The starting design was a 113-residue nanobody set against a pectinesterase inhibitor domain-containing protein from the gourd family, Cucurbitaceae. It lay across a mostly helical face of the target, touching it with all three CDR loops and part of its framework.

Target sequence: MNLLNSTLLISLLFALFSPAKPDAAYIQNLCGKTEQPKICSDCLNSGQGSQSAIGRGLALIAVECAERNTKLMAQRVGNLVRSTPESTLKTLLNECWMSTGYAAGNFPGIARSVAAGDYGGGKSVLEITIRNVNMCMDNFKKNPSILVPSEVLAGTVAVTQDCRIVTQILNNI

Starting nanobody: EVQLVESGGGVVQPGGSLRLSCVASRIKFRINIMAWYRQTPGNQRDWLATIDTGGLTTYADSVKGRFTVSRDNAKNTVYLQMNSLRPEDTALYYCRDNEYDYWGQGTLVTVSS

Structure prediction before any mutation:
Amino acid sequence: MNLLNSTLLISLLFALFSPAKPDAAYIQNLCGKTEQPKICSDCLNSGQGSQSAIGRGLALIAVECAERNTKLMAQRVGNLVRSTPESTLKTLLNECWMSTGYAAGNFPGIARSVAAGDYGGGKSVLEITIRNVNMCMDNFKKNPSILVPSEVLAGTVAVTQDCRIVTQILNNI
Amino acid sequence: EVQLVESGGGVVQPGGSLRLSCVASRIKFRINIMAWYRQTPGNQRDWLATIDTGGLTTYADSVKGRFTVSRDNAKNTVYLQMNSLRPEDTALYYCRDNEYDYWGQGTLVTVSS
Repeated sequence: MNLLNSTLLISLLFALFSPAKPDAAYIQNLCGKTEQPKICSDCLNSGQGSQSAIGRGLALIAVECAERNTKLMAQRVGNLVRSTPESTLKTLLNECWMSTGYAAGNFPGIARSVAAGDYGGGKSVLEITIRNVNMCMDNFKKNPSILVPSEVLAGTVAVTQDCRIVTQILNNI
Repeated sequence: EVQLVESGGGVVQPGGSLRLSCVASRIKFRINIMAWYRQTPGNQRDWLATIDTGGLTTYADSVKGRFTVSRDNAKNTVYLQMNSLRPEDTALYYCRDNEYDYWGQGTLVTVSS
């Protein structure tokens, strides 16, 4: 009688189909496939709770990190606008504030696409988001006598890195 | 609330072309990011192309070089020009407003000899 063997096989199959909780080794392996493994792992380890699917759940944590840094950049640029007298610099900062505001507004749609398993749709809006943030830098490059504020440069780098990490996670899950 | 209406679907031979339109009506907000999707028999809707208000575009690899998305903001319309159509392009084609997750009814494209 093979009832014990059948029960073990059913239990093994159930375990293989059950969502596994993220752990340090799983996150390290996934993030090792990204251009920025340290930034990826710091982000993924910062999230609370797992989704029902490990890969998609981690991707959503990465979307939250990108959204947070984009909102932070938009806030910092807005603060610069308010503290800057009328000038060409203030005009550039206002344009940057608008572009980063659009970028921050993209993340709810990205999150919905990823949550629905629509990784192509999500990645397409991530690419647009990178272009939005870089439009801010491109406008400063057109005015080379004006130094790029550190908040603009640091924010552009951070948001671009975070968006690329999300895309790279989506490519490997 | 926004209504999206796709049109331009039909029957075409392999290698042929079709131009789909998606008209957004009842606009109480600015159309921002619009996308085209398709649903093949027995499958989920797959993303094809995305276009933002300024005309920046991205494409799925399966249609890159054959399909072109464009928009006319004055008419609240996005277009999908589909060239070099193949039997595997047979699908129900949808447009989507990505900001509010609105979908149209779909327009059927059939590619067969």

Residues are numbered sequentially along each chain, not by an antibody scheme. Nothing here was measured in a lab: the structures were predicted, and every effect was judged by computation.

In the middle of the interface, the nanobody's Ile33 in CDR1 rested on the target's Val125 and Ile128. CDR2 followed the same helix, with Thr50, Asp52, Leu56, Thr57 and Thr58 reaching from the target's Ser124 to Arg131. Framework Trp47 covered the target's Gly120, Gly121 and Ser124, while Tyr37 hydrogen-bonded to its Asp118. In CDR3, Arg96 formed a salt bridge with that aspartate and a hydrogen bond with the target's Ser113, and Asn98 and Glu99 made backbone hydrogen bonds to its Arg112. This design was the first baseline, the best design so far against which a mutant was compared.

The first mutant changed isoleucine 33 to aspartate, and computed binding went down. The isoleucine had sat against the target's hydrophobic Val125 and Ile128, whereas the mutant could not be placed on the target with confidence. A carboxylate is costly to strip of water, and those greasy side chains probably offered nothing in return. Ile33 stayed.

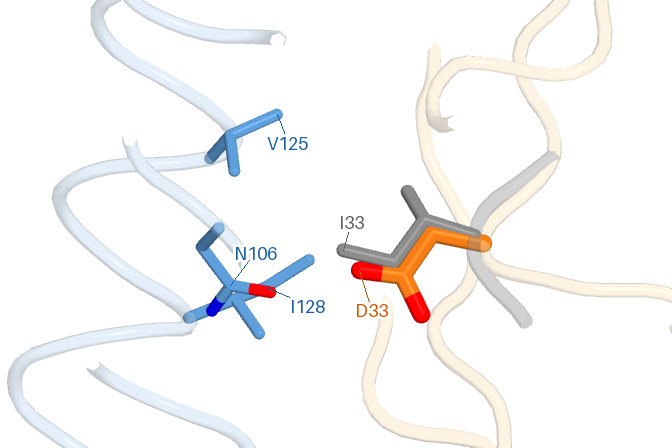
Isoleucine 33 to aspartate, laid onto the baseline pose near the target's Asn106, Val125 and Ile128, with the old side chain gray, the new one orange and target residues blue. Only one of the repeated predictions is pictured each time, with dashes for its possible hydrogen bonds; the text goes by what most predictions agree on, which may be fewer bonds.

Changing glycine 54 to phenylalanine in CDR2 improved the modelled interface greatly. Glycine, with no side chain, had made no lasting contact, but the new ring settled against the target's Met98, Tyr102 and Met135. Methionine and tyrosine are good partners for an aromatic ring, so the mutation likely covered a hydrophobic patch that had gone unused. Hydrogen bonds also appeared nearby, from the nanobody's Asn32 to the target's Asn106 and from Asp52 to the target's Asn132. This mutant became the baseline.

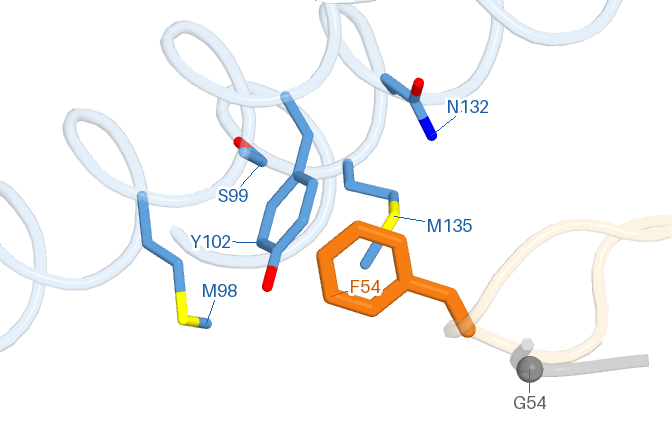
Glycine 54 to phenylalanine, with the target's Met98, Ser99, Tyr102, Asn132 and Met135.

Threonine 57 to asparagine, paired with threonine 58 to arginine, left predicted binding about where it was. Position 57 gave up its backbone hydrogen bond to the target's Arg131. Arg58 lay against the target's Ser124 and Glu127 as the threonine had, but brought a positive charge close to Arg131. Both shifts look unfavorable, so the contacts do not readily explain the even result. The baseline kept its threonines.

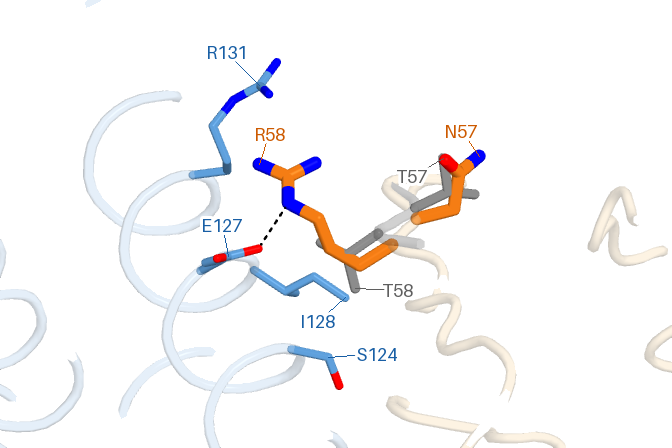
Threonine 57 to asparagine and threonine 58 to arginine, beside the target's Ser124, Glu127, Ile128 and Arg131.

With asparagine 32 changed to aspartate in CDR1, the nanobody was predicted to bind more weakly. Either side chain touched the target's Tyr102, but only asparagine hydrogen-bonded to its Asn106. The two are nearly the same shape, yet aspartate carries a charge and lacks the amide that donates hydrogen bonds, which may account for the loss. The mutation was dropped.

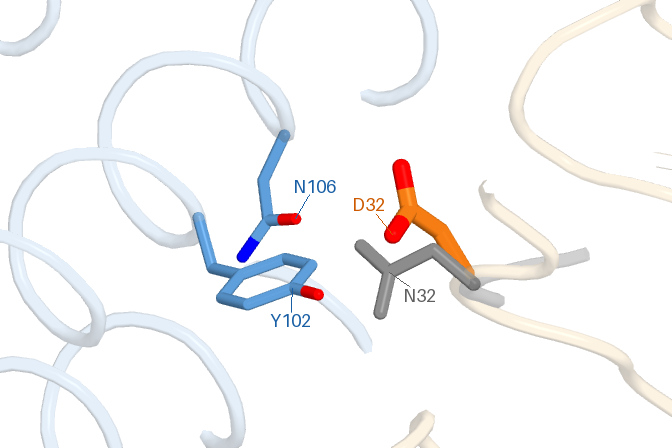
Asparagine 32 to aspartate, with the target's Tyr102 and Asn106.

Isoleucine 33 to histidine made the modelled interface deteriorate sharply. In the baseline the isoleucine leaned on the target's Val125, and with histidine no reliable pose emerged. As with aspartate, a polar group seems to have been a poor match for this hydrophobic spot, and the flat ring may have fitted badly too. Isoleucine remained.

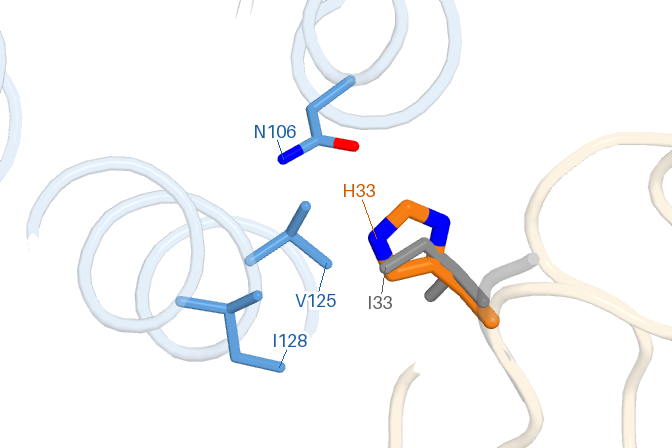
Isoleucine 33 to histidine, near the target's Asn106, Val125 and Ile128.

The next mutant combined aspartate 52 to tyrosine with arginine 96 to phenylalanine, and computed binding fell a long way. Asp52 had touched the target's Ile128 and hydrogen-bonded to Asn132, while Arg96 had engaged the target's Ser113 and Asp118. Bulky aromatic rings replaced both charged groups, and the complex no longer had a well-defined arrangement. Either mutation could have been responsible, and neither was kept.

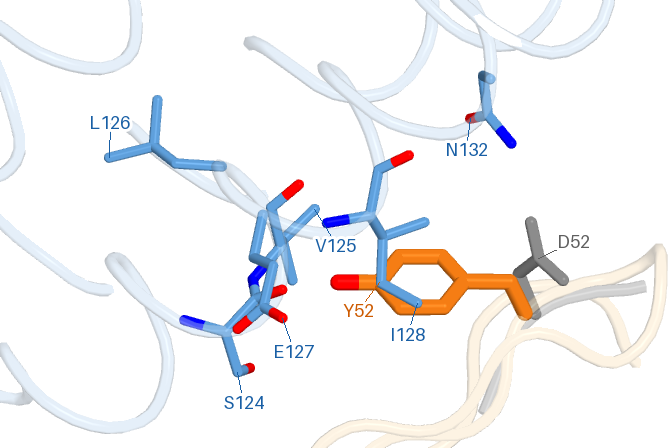
Aspartate 52 to tyrosine, laid onto the baseline pose beside the target's Ser124, Val125, Leu126, Glu127, Ile128 and Asn132.

Phenylalanine 54 to leucine was predicted to impair binding severely. Leucine still met the target's Tyr102 and Met135 but did not reach Met98. The losses spread to its neighbors: the nanobody's Asn32 and Thr53 came away from Tyr102, and Asn32 no longer bonded to the target's Asn106. Being hydrophobic was apparently not enough here, and the broad ring may have helped seat the surrounding loops. Phe54 stayed in the baseline.

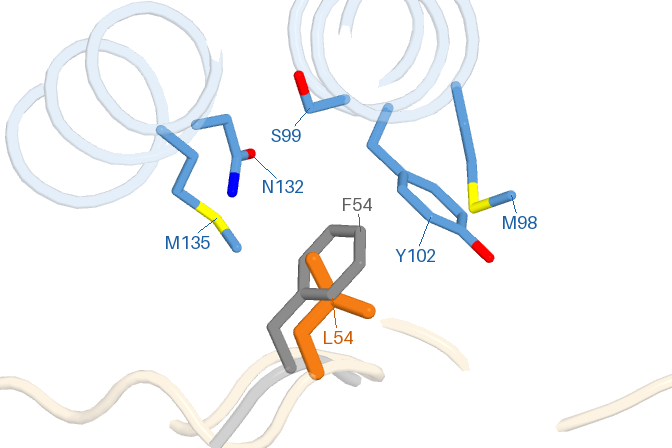
Phenylalanine 54 to leucine, among the target's Met98, Ser99, Tyr102, Asn132 and Met135.

A mutant carrying asparagine 32 to serine and arginine 96 to glycine was predicted to bind far more weakly. It shortened the residue that had reached the target's Tyr102 and Asn106, and removed the side chain that had bonded to the target's Ser113 and Asp118. No trustworthy pose was found. Both mutants lacking Arg96 had now fared badly, which suggests its salt bridge mattered, though each carried a second mutation. The pair was discarded.

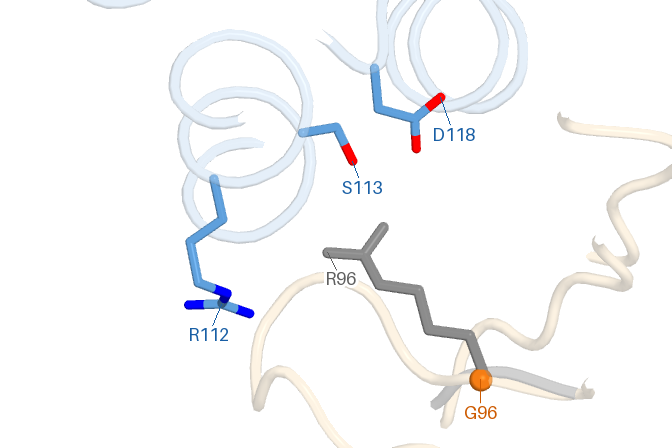
Arginine 96 to glycine, laid onto the baseline pose with the target's Arg112, Ser113 and Asp118.

When phenylalanine 54 was changed to methionine, computed binding dropped steeply. Like leucine, methionine retained the target's Tyr102 and Met135 and missed Met98, and the same contacts from the nanobody's Asn32 and Thr53 disappeared. A long, flexible chain did no evident good in place of a ring, adding to the case that this patch preferred a flat aromatic surface. The baseline was unchanged.

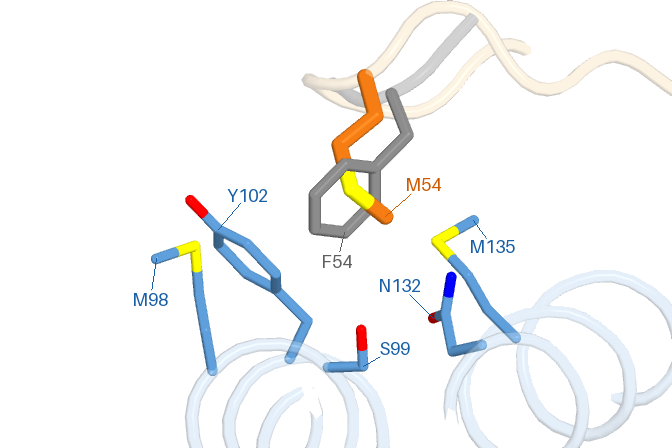
Phenylalanine 54 to methionine, with the target's Met98, Ser99, Tyr102, Asn132 and Met135.

Aspartate 52 to serine together with aspartate 101 to tyrosine caused a large deterioration of the modelled interface. Asp52 had contacted the target's Ile128 and Asn132, and Asp101 in CDR3 had lain against its positively charged Arg112. Without them, the nanobody's position on the target became uncertain. Serine may have been too short to reach Asn132, or Arg112 may have needed an acidic neighbor, but this mutant could not separate the two. Both aspartates were retained.

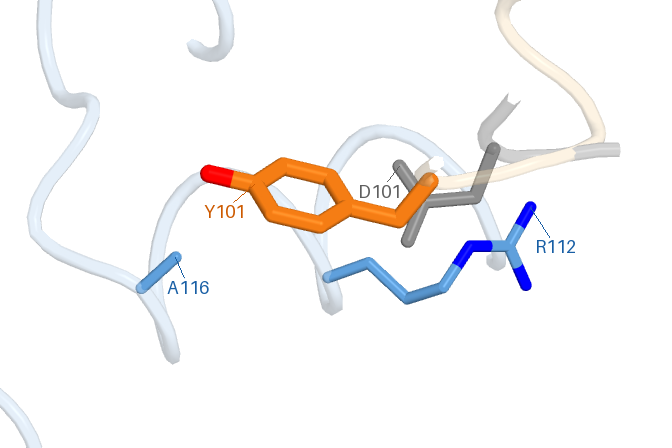
Aspartate 101 to tyrosine, near the target's Arg112 and Ala116.

Glutamate 99 to arginine, a charge reversal in CDR3, was predicted to improve binding. The glutamate had contributed only a backbone hydrogen bond to the target's Arg112. Arginine stretched across the target's Gly105 and hydrogen-bonded to Asn106 and to the backbone of Tyr102 and Gly105. A glycine leaves the helix backbone exposed, which probably suited a long side chain tipped with hydrogen bond donors. The nanobody's Asn32 lost its hold on Tyr102 and Asn106, while Phe54 gained contact with the target's Asn132. Arg99 joined Phe54 in the new baseline.

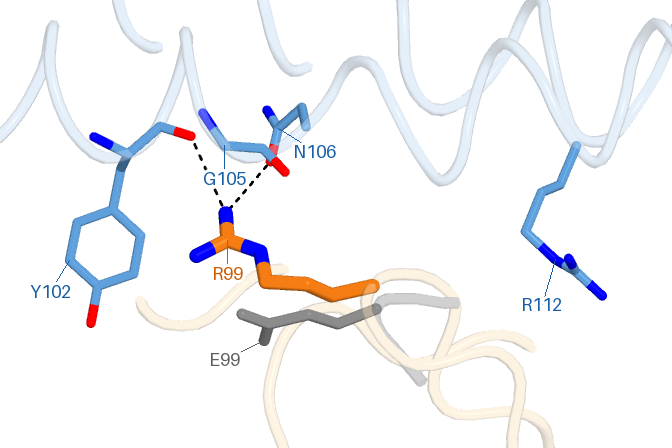
Glutamate 99 to arginine, with the target's Tyr102, Gly105, Asn106 and Arg112.

Phenylalanine 54 to tryptophan made no clear difference to computed binding. The larger ring kept the target's Tyr102 and Met135 and exchanged contact with Asn132 for Ser99. Given the leucine and methionine results, an aromatic face seems to have been what counted, with no evident benefit from extra size. Phenylalanine was carried forward.

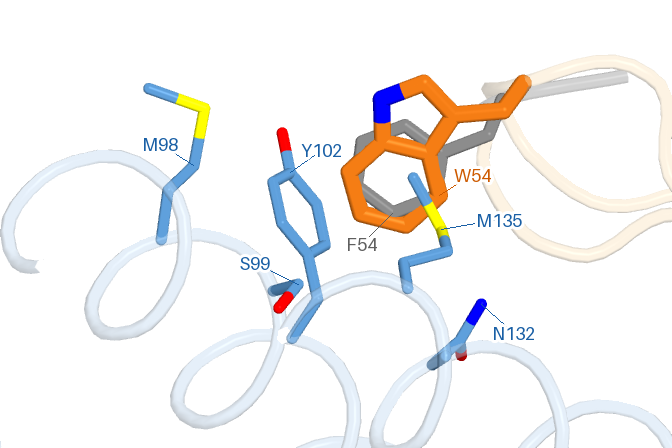
Phenylalanine 54 to tryptophan, against the target's Met98, Ser99, Tyr102, Asn132 and Met135.

After isoleucine 33 was changed to proline, the nanobody was predicted to bind much more weakly. Proline lost the target's Val125 and Ile128 and only grazed Asn106. The nanobody's Arg99 also let go of Gly105 and the Tyr102 backbone, and new contacts from Ile31 to the target's Tyr102 and from Thr58 to its Glu127 did not compensate. Proline is nonpolar, but it was probably too short to fill the space, and its constrained backbone may have distorted the loop. It was not adopted.

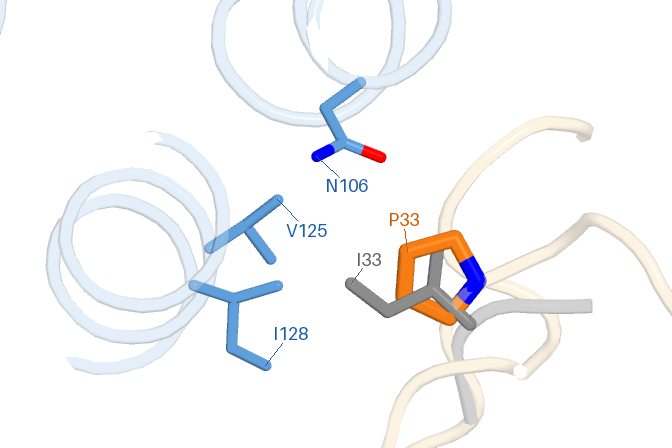
Isoleucine 33 to proline, with the target's Asn106, Val125 and Ile128.

Computed binding went up with isoleucine 33 to leucine and asparagine 98 to phenylalanine, made together. Leucine held on to the target's Val125, though not Ile128. Asn98 had merely brushed the surface around the target's Gly109, Ile110, Ser113, Gly121 and Val125, whereas phenylalanine lay against Gly121 and Val125 and made a backbone hydrogen bond to Arg112. The nanobody's Asp52, Thr53 and Arg99 all gained contacts with the target's Tyr102, while Thr50 left Ile128. The pair plausibly filled the space around Val125 better, although neither mutation was tested alone. Both entered the baseline.

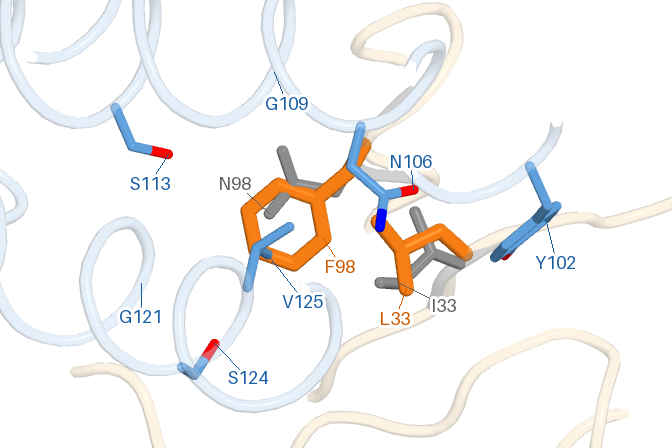
Isoleucine 33 to leucine and asparagine 98 to phenylalanine, with the target's Tyr102, Asn106, Gly109, Ser113, Gly121, Ser124 and Val125.

Leucine 56 to isoleucine in CDR2 left the modelled interface about as good as before. Both isomers rested on the target's Arg131. The nanobody's Thr50 regained the target's Ile128, while Thr58 lost Ser124 and traded its hydrogen bond to Glu127 for simple contact. The branching of this side chain appeared to matter little, and Leu56 stayed.

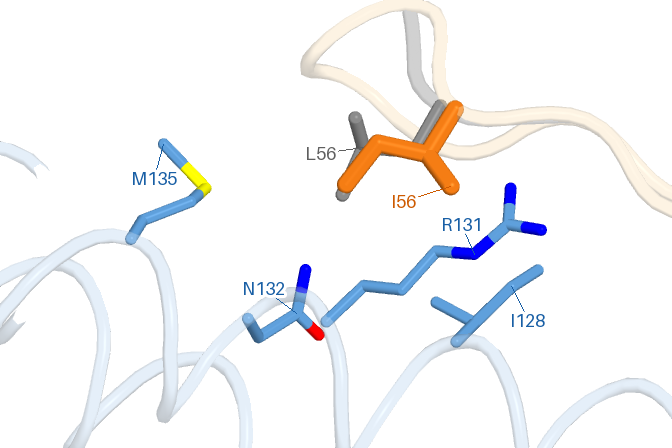
Leucine 56 to isoleucine, near the target's Ile128, Arg131, Asn132 and Met135.

The best design overall therefore carried glycine 54 to phenylalanine, glutamate 99 to arginine, isoleucine 33 to leucine and asparagine 98 to phenylalanine. Its interface was modelled with confidence, and it was predicted to bind far more tightly than the start.

Final nanobody: EVQLVESGGGVVQPGGSLRLSCVASRIKFRINLMAWYRQTPGNQRDWLATIDTFGLTTYADSVKGRFTVSRDNAKNTVYLQMNSLRPEDTALYYCRDFRYDYWGQGTLVTVSS

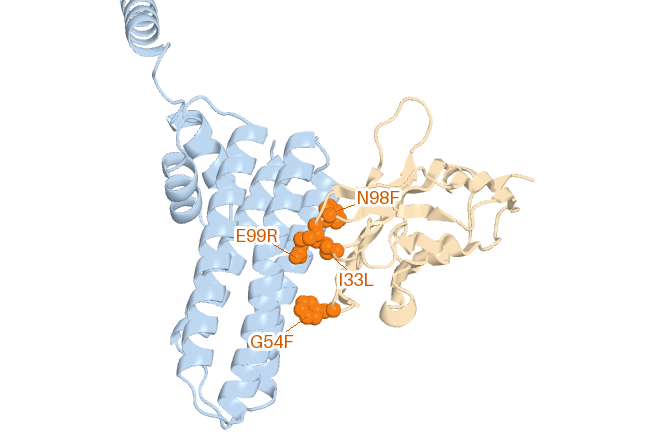
The final complex, with the target pale blue, the nanobody pale orange and the side chains that differ from the start as orange spheres.

For this target, the predictions favored a binder that covered two hydrophobic areas. The patch around the target's Tyr102 and Met135 called for an aromatic ring at nanobody position 54, either phenylalanine or tryptophan. The area around the target's Val125 suited isoleucine at 33 or, better still, leucine at 33 combined with phenylalanine at 98. Arginine was preferred to glutamate at 99, where it could reach the target's Asn106 and the exposed backbone at Gly105. The framework's Tyr37 and Trp47 remained in contact but were never varied, while positions 56 to 58 tolerated the changes tried without gaining from them.

The predictions also favored keeping the nanobody's charged contacts: Asp52 with the target's Asn132, Arg96 with Asp118, and Asp101 with Arg112, a salt bridge in the final model. That evidence is less direct, since these residues were only changed in double mutants. The clearest things to avoid were aspartate, histidine or proline at 33, glycine or a non-aromatic chain at 54, and aspartate at 32 where an asparagine was bonding to the target's Asn106.